# Nanobody interface review: a Morganellaceae DUF3969 family protein

Target, a DUF3969 family protein from Morganellaceae (possibly one domain of it): MKLSYHIEDKHAEKFISLLVLGVLQALDKKLISIDEAEGFIFKPYVSDLLETIKSSKELSKIIIDGCLLDDVKDLIPDKLQGEIDALIERTSSVIRNSKEIGRLVEKEIRVVGKGINEGGM

Starting nanobody, numbered sequentially along the chain: EVKLVESGGGLVQPGGSLRLSCAASGFIFSIQQMGWYRQTPGKQRDLVADIDYAGDTNYGDSVKGRFTISRDNTKNTVYLQMNSLKPEDTAVYYCARIDNLDTVRYYYWGQGTQVTVSS

A model of the two together, with the target as the first chain:
């Protein structure tokens, strides 16, 4: 079984930006590695997804820059913290400028699998 | 390993056309900003054109309207179509991968390809 979030595209930018900020803060506090952050959210697929739902170009660029943090660590490691700090600030600005999400209800957060009816409503 | 291989350079008469290609490997091409730069002896490398992941382009002033940058993400290739060539376009042309971050500008360069415009 899988935990699933079914977010309407009008809420998706803020939802993803909150996840991104959480991952960046975990990086900043050294709770996770860059490899884990890439496994979670900093993937080219996530940037493609945001383009598909016509999210802001800034959030897509934040994802892409997050994908490049491993290059910064490997090539210019003394700049890594500065890039993480910048991404935190940019992501915070996206959240600040986004409309409120409202309340997520039962049909938007559920356990999915084995042919269980997702819609319930 | 990042690898950029240019091709398509050569000798052409003024007013002619050339198409440069850059085959890329060793990185996720679809998310990278890519570009073409050129250099004549004794001078700095100058921007000819760049293209970002979204397909947005920039051109150097001297090539606007004559040159077109494009990319094919299925072939991991960036192109430069050069029309109405002038003797002033004679240079070594370099493909570049551009890491354009908040505090960092970093470039990976190809080996370059010679373009010579001469009658």
């Amino acid at each position: 079984m899988k935990l699933s979030y079914h977010i309407e595209d009008k809420h998706a930018e803020k939802f993803i930006s909150l996840l991104v900020l959480g991952v960046l803060q975990a990086l900043d506090k050294k709770l996770i590695s860059i490899d884990e952050a890439e496994g979670f959210i900093f993937k080219p697929y996530v940037s493609d997804l945001l383009e598909t739902i016509k999210s802001s170009k800034e959030l897509s660029k934040i994802i892409i820059d997050g994908c490049l943090l491993d290059d910064v660590k490997d090539l210019i490691p003394d700049k890594l913290q500065g890039e993480i700090d910048a991404l935190i600030e940019r992501t915070s600005s996206v959240i600040r400028n986004s409309k409120e999400i409202g309340r997520l209800v039962e049909k938007e957060i559920r356990v999915v699998g084995k042919g269980i009816n997702e819609g319930g409503m | 390993e990042v690898k950029l291989v240019e091709s398509g350079g050569g000798l052409v008469q003024p007013g002619g056309s050339l198409r440069l290609s850059c085959a890329a490997s060793g990185f996720i091409f679809s998310i990278q900003q890519m570009g073409w730069y050129r250099q004549t002896p004794g001078k700095q490398r100058d921007l000819v054109a760049d293209i970002d992941y979204a397909g947005d382009t920039n051109y150097g002033d001297s090539v606007k309207g004559r040159f077109t940058i494009s990319r094919d993400n299925t072939k991991n290739t960036v192109y430069l179509q050069m029309n109405s060539l002038k003797p002033e376009d004679t240079a070594v042309y370099y493909c570049a991968r551009i890491d354009n971050l908040d505090t960092v500008r970093y470039y990976y360069w190809g080996q370059g390809t010679q373009v010579t415009v001469s009658s």

Every structure and binding outcome here was computed rather than measured.

## CDR3 and the acidic residues it faced

The first variant carried D102T. Binder D102 formed a salt bridge with target R90, packed against A86 and R90, and made a backbone hydrogen bond to E83, but its charge lay near acidic D65 and E83. Incorporating D102T raised predicted affinity, and the variant became the incumbent, the design on which further mutations were made. T102 kept the backbone bond and the A86 contact, and hydrogen-bonded to R90. Relief from charge repulsion probably outweighed the lost salt bridge.

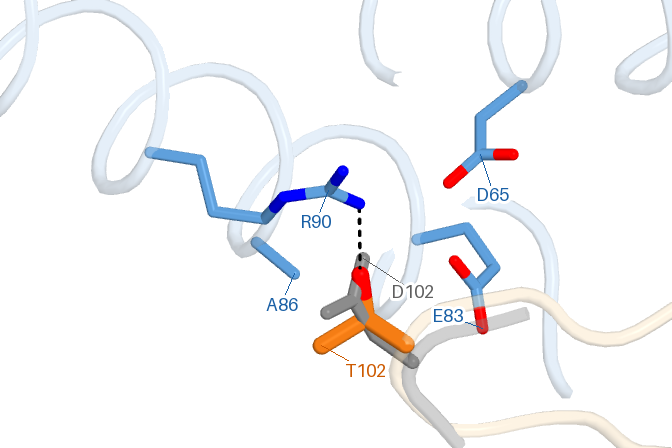
D102T beside target D65, E83, A86 and R90, with the old side chain gray, the new one orange and target residues blue. Each close-up shows one of several predicted models, with close polar atoms joined by dashes; only those that persist from model to model count as bonds in the text.

Consider R97T+L101D, which replaced an arginine paired with target D71 and a leucine resting against D65, L68 and E83. Predicted binding was far worse, and the incumbent stayed. The variant could not be placed reliably on the target, so its contacts were unknown. Removing a positive charge and adding a negative one plausibly suited this acidic surface poorly.

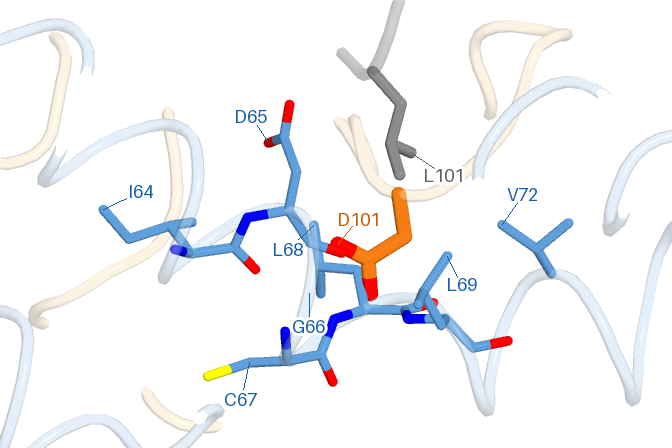
L101D, overlaid on the earlier design's pose, near target D65, L68 and V72.

## CDR1 and CDR2 alongside CDR3

I31V+R97Y shortened a CDR1 residue lying against target P44 and I64, and replaced the arginine bridging to D71. The prediction flagged affinity as down, and neither mutation was kept. V31 retained both contacts and added C67, whereas Y97 only grazed D71. Binder D52 and Y53 also lost their links to target K57 and E51, respectively. The missing polar interactions were a likely cost, though the two mutations were not separated.

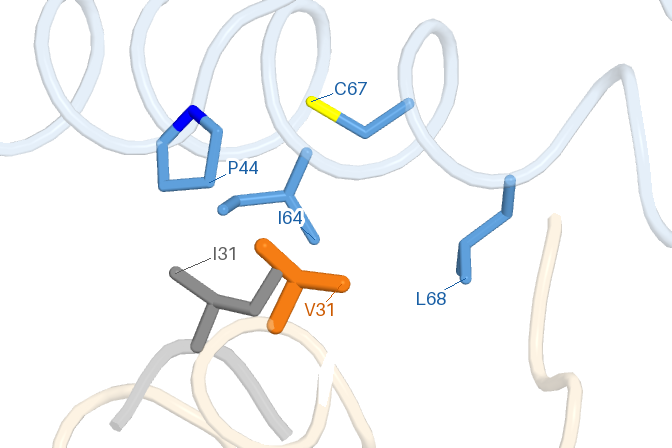
I31V with target P44, I64, C67 and L68.

Y53D+L101K put charges at two packing positions. In CDR2, Y53 hydrogen-bonded to target E51 and lay against E51, K57, S60 and I64, while binder L101 contacted D65, L68 and E83. Incorporating the pair sharply reduced predicted affinity, so the incumbent stood. No dependable pose emerged. Lysine might seem to complement the nearby acids, but both mutations gave up nonpolar surface that the interface may have needed.

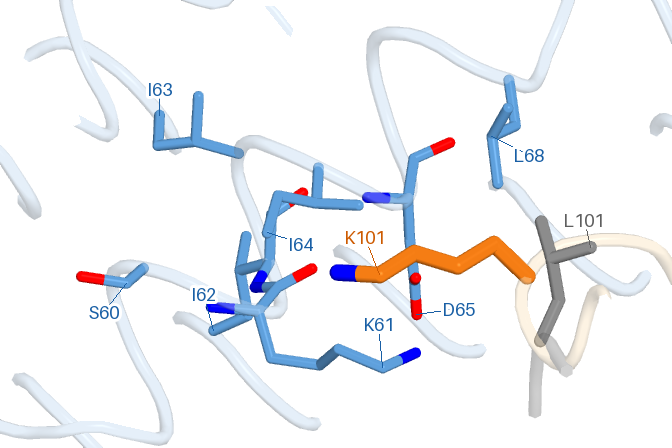
L101K, overlaid on the earlier design's pose, near target K61, I64, D65 and L68.

## CDR3 from target D71 to E83

Consider D99L+T103V. Binder D99 sat near the like charge of target D71, and T103 hydrogen-bonded to E83 through both backbone and side chain. Modelled binding improved, and both mutations joined D102T in the incumbent. L99 packed against D71, while V103 kept the backbone bond and nestled against K79, G82 and E83. Less repulsion and broader packing could each have contributed.

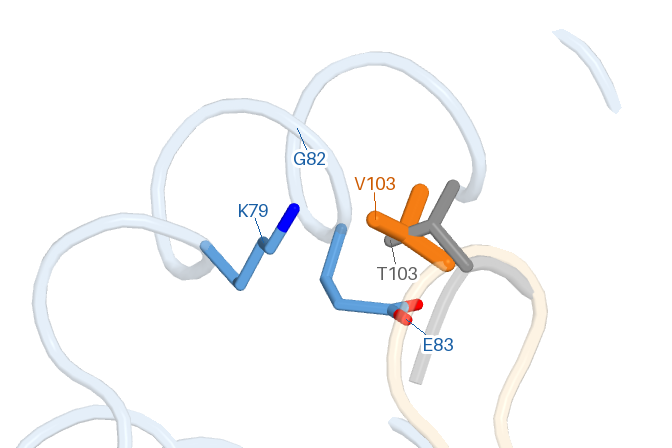
T103V with target K79, G82 and E83.

R97N+V104M replaced the salt-bridge partner of target D71 and a valine that touched V72, K79 and E83, with a backbone bond to E83. Computed affinity was flagged as far lower, and the variant was dropped. N97 found no lasting contact, and M104 retained only K79. The longer methionine may have fitted poorly where valine sat, compounding the loss of the charge pair.

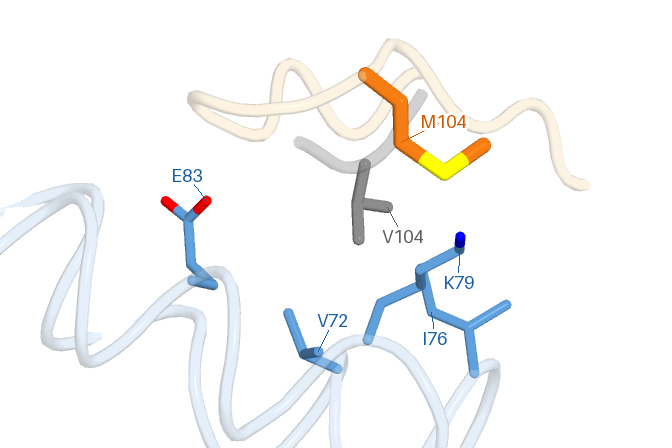
V104M with target V72, I76, K79 and E83.

## The P44 and I64 patch and the CDR3 contacts

In I31M+V103N, the outgoing I31 touched target P44, I64 and L68, and V103 lay against K79, G82 and E83. Incorporating both mutations lowered expected affinity, leaving the incumbent in place. M31 kept P44 but traded I64 and L68 for C67. N103 retained the backbone bond to E83 and hydrogen-bonded to the G82 backbone, yet lost the valine's packing. The added bond apparently did not repay the packing surrendered at the two sites.

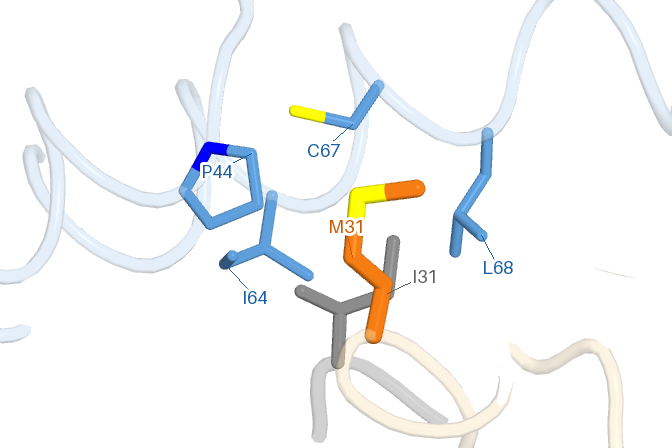
I31M, from I31M+V103N, with target P44, I64, C67 and L68.

Consider Y53P+Y106N, which removed one aromatic ring from target K61 and I64 and another from L75 and I76. Predicted binding worsened, and the pair was set aside. P53 only brushed I64, and N106 held I76 alone. The salt bridge from binder R97 to target D71 also disappeared, as did hydrogen bonds to K61 and R90. Lost ring surface or proline's constraint on CDR2 could have been responsible.

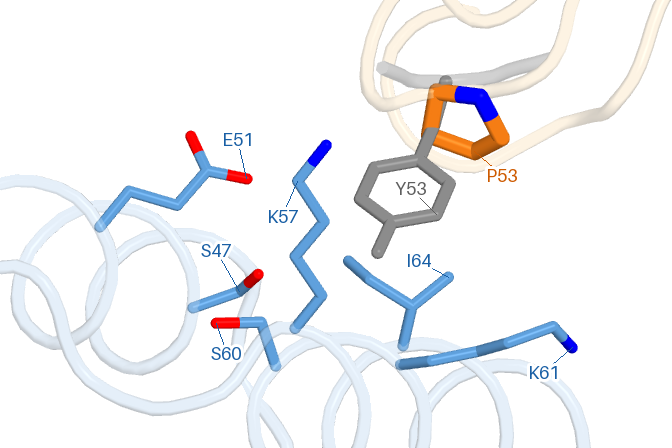
Y53P with target E51, K57, S60, K61 and I64.

I31M+N100Q changed the isoleucine against target P44, I64 and L68, along with an asparagine that made a backbone hydrogen bond to K61. The computed affinity flag pointed down, and the incumbent remained. M31 touched P44, I64 and C67 but not L68, and Q100 scarcely reached K61. Both longer side chains may have fitted less neatly, but their separate effects were unresolved.

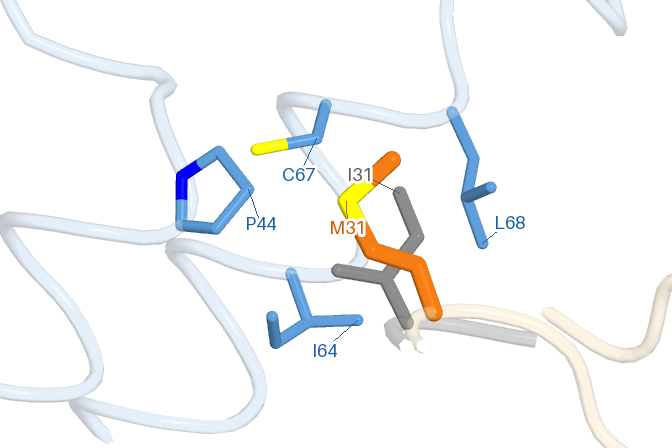
I31M, from I31M+N100Q, with target P44, I64, C67 and L68.

## The surface around target L68, V72 and I76

I28V+L99S trimmed two binder residues, I28 against target P44 and L99 against D71. Incorporating them left predicted affinity about the same, and the incumbent was retained. V28 still touched P44, while S99 made no persistent contact. Elsewhere, binder D56 gained a salt bridge with target K57. The tolerance for serine suggested that leucine's packing at position 99 was dispensable.

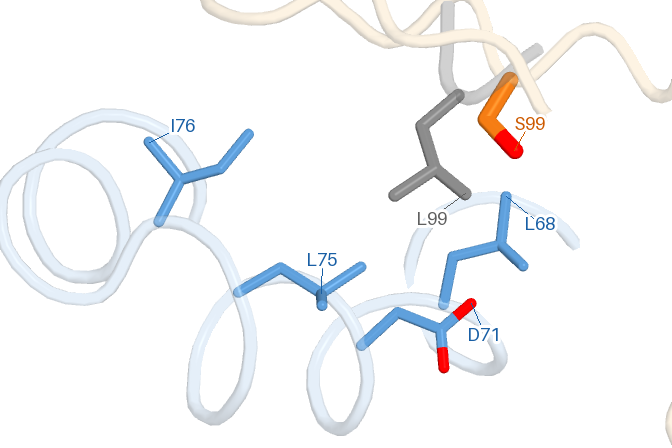
L99S with target L68, D71, L75 and I76.

Consider L101G, which removed the side chain lying across target D65, L68, V72 and E83. Modelled binding became far worse, and leucine stayed. G101 hardly touched D65 and E83, and its binder neighbours also lost contacts: N100 its backbone bond to K61, V103 its packing on K79, and V104 its packing on V72. This single mutation showed the importance of L101, which probably both filled space and steadied the loop in a way flexible glycine could not.

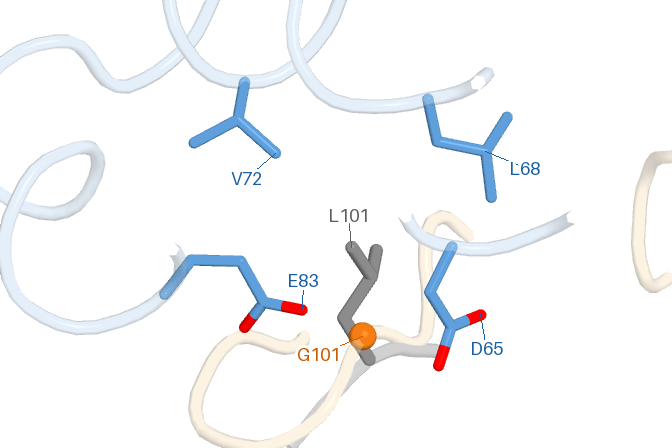
L101G with target D65, L68, V72 and E83.

Y53D+V104N made two positions more polar. Binder Y53 had rested on target K61 and I64, and V104 on V72, K79 and E83. The prediction marked affinity down, and neither mutation advanced. D53 had no stable partner. N104 kept K79 and the backbone bond to E83 and added a hydrogen bond to E83, but left V72. Polar groups again seemed a poor exchange for nonpolar packing.

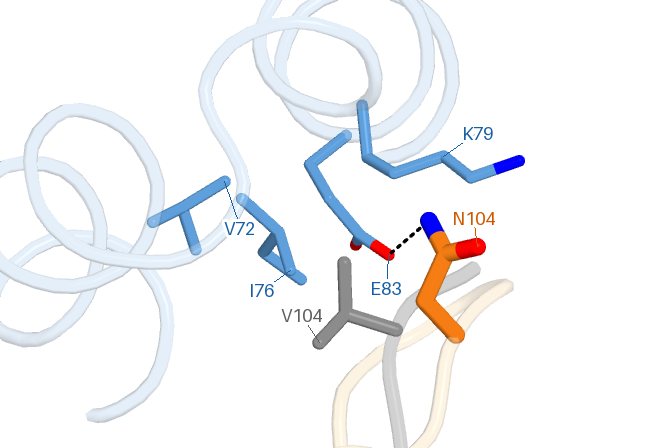
V104N with target V72, I76, K79 and E83.

I28V+Y106T altered the isoleucine touching target P44 and the tyrosine covering L75 and I76. Incorporating the pair made little difference to expected affinity, so the incumbent held. V28 lost regular contact and T106 kept only I76, but binder Y108 picked up L75 and V104 reached I76. These neighbours may have compensated for the missing ring.

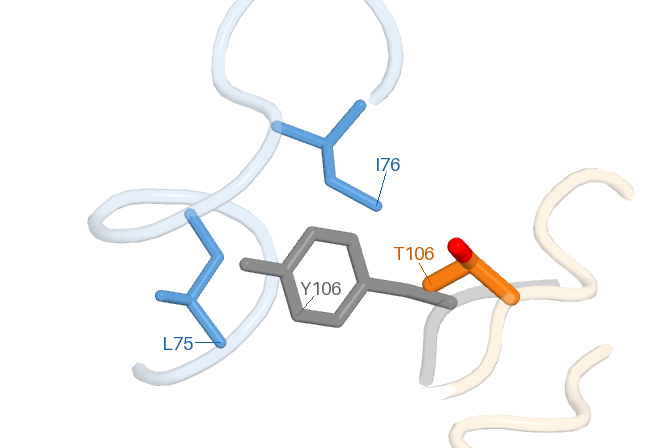
Y106T with target L75 and I76.

## CDR1 and its neighbouring loops near target L68

Consider Q32Y+T102A. Binder Q32 only skimmed target L68 and D71, while T102 touched A86, hydrogen-bonded to R90 and made a backbone bond to E83. Predicted binding improved, and both mutations entered the incumbent. Y32 packed against L68 and hydrogen-bonded to D71, whereas A102 kept only the backbone bond. Binder D56 gained a salt bridge to K57, while R97 lost its bridge to D71 and N100 its bond to K61. Tyrosine's ring and hydroxyl plausibly suited the adjacent leucine and aspartate, though T102A may also have contributed.

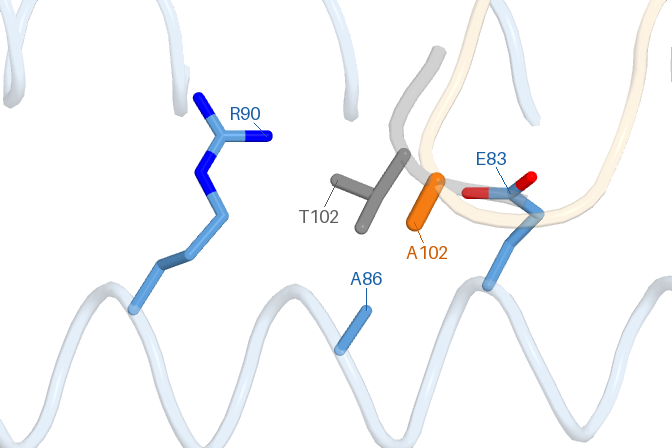
T102A with target E83, A86 and R90.

I31L+L101A reshaped the residue against target P44, I64 and L68 and shortened the one against D65, L68 and E83. Computed affinity registered a drop, and the variant was not retained. L31 preserved the isoleucine's contacts and added C67, while A101 made only glancing contact with K61, D65 and E83. Given the L101G result, lost bulk at position 101 was the likelier cause.

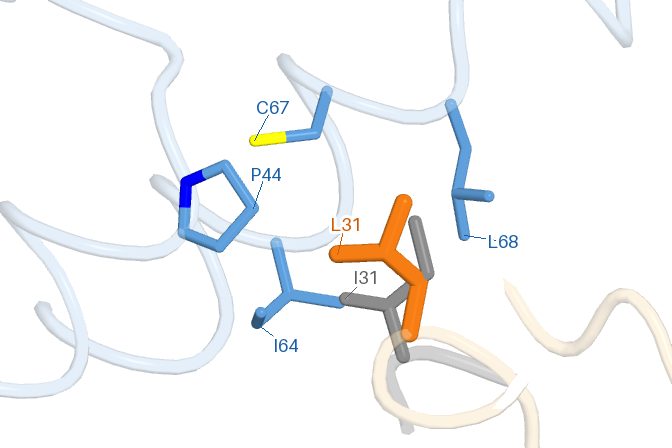
I31L with target P44, I64, C67 and L68.

I31A+Y53V shrank two binder residues that shared target I64. I31 also touched P44 and L68, while Y53 packed against K61 and hydrogen-bonded to its backbone. Incorporating both reduced predicted affinity, and the incumbent was unchanged. A31 scarcely met I64 and L68, V53 only grazed K61 and I64, and the bridge from binder D56 to target K57 was lost. The smaller side chains probably left this patch poorly covered.

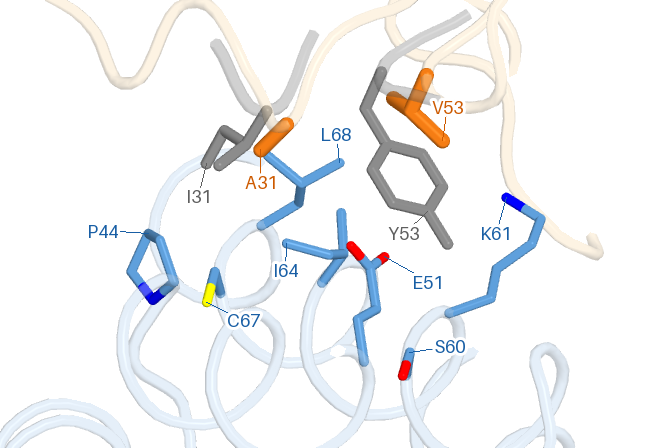
I31A+Y53V with target P44, K61, I64 and L68.

Consider Y32L, which replaced the tyrosine that lay against target L68 and hydrogen-bonded to D71. Modelled binding weakened, so tyrosine stayed. L32 made no sustained contact. Binder R97 regained its salt bridge to D71, while D56 lost its bridge to K57. Hydrophobicity alone seemed insufficient at position 32, where tyrosine's reach and hydroxyl likely mattered.

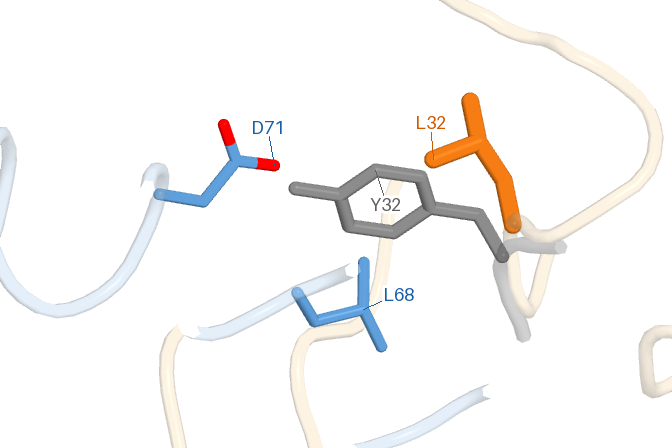
Y32L with target L68 and D71.

## The whole interface

The best design carried Q32Y+D99L+D102A+T103V relative to the start, with position 102 passing through threonine. Its predicted binding was far better than the starting nanobody's, and its interface was modelled with confidence.

Final nanobody: EVKLVESGGGLVQPGGSLRLSCAASGFIFSIYQMGWYRQTPGKQRDLVADIDYAGDTNYGDSVKGRFTISRDNTKNTVYLQMNSLKPEDTAVYYCARILNLAVVRYYYWGQGTQVTVSS

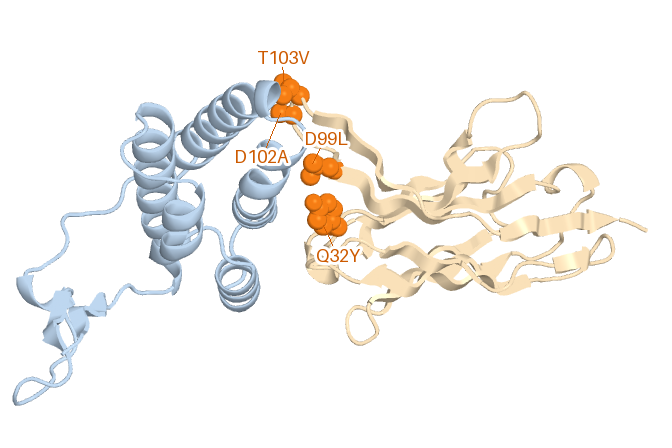
The final complex, with the target pale blue, the binder pale orange and side chains that differ from the start as orange spheres.

The predictions favored a largely nonpolar CDR3 against the target's helices, despite their acidic residues. The clearest requirement was binder L101, packed against target D65, L68 and E83. Every variant that put a small or charged residue there fared worse. Compact valines suited binder positions 103 and 104, packing around target K79 while the backbone of residues 102 to 104 hydrogen-bonded to E83. Position 102 accommodated a small neutral side chain, either threonine or alanine.

Outside CDR3, the predictions favored tyrosine at binder position 32, spanning target L68 and D71, with I31 covering P44, I64 and L68, and Y53 covering K61 and I64. Support for I31, Y53 and the two valines came only from paired mutations. The same was true of binder R97, which appeared worth keeping although its salt bridge was absent from the final model. Binder D56 paired with target K57 but was never varied, and binder positions 28, 99 and 106 tolerated some smaller residues.

The predictions argued against acidic binder side chains near target D65, D71 and E83, against shrinking the residues that covered I64 and L68, and against giving up close packing for an extra hydrogen bond.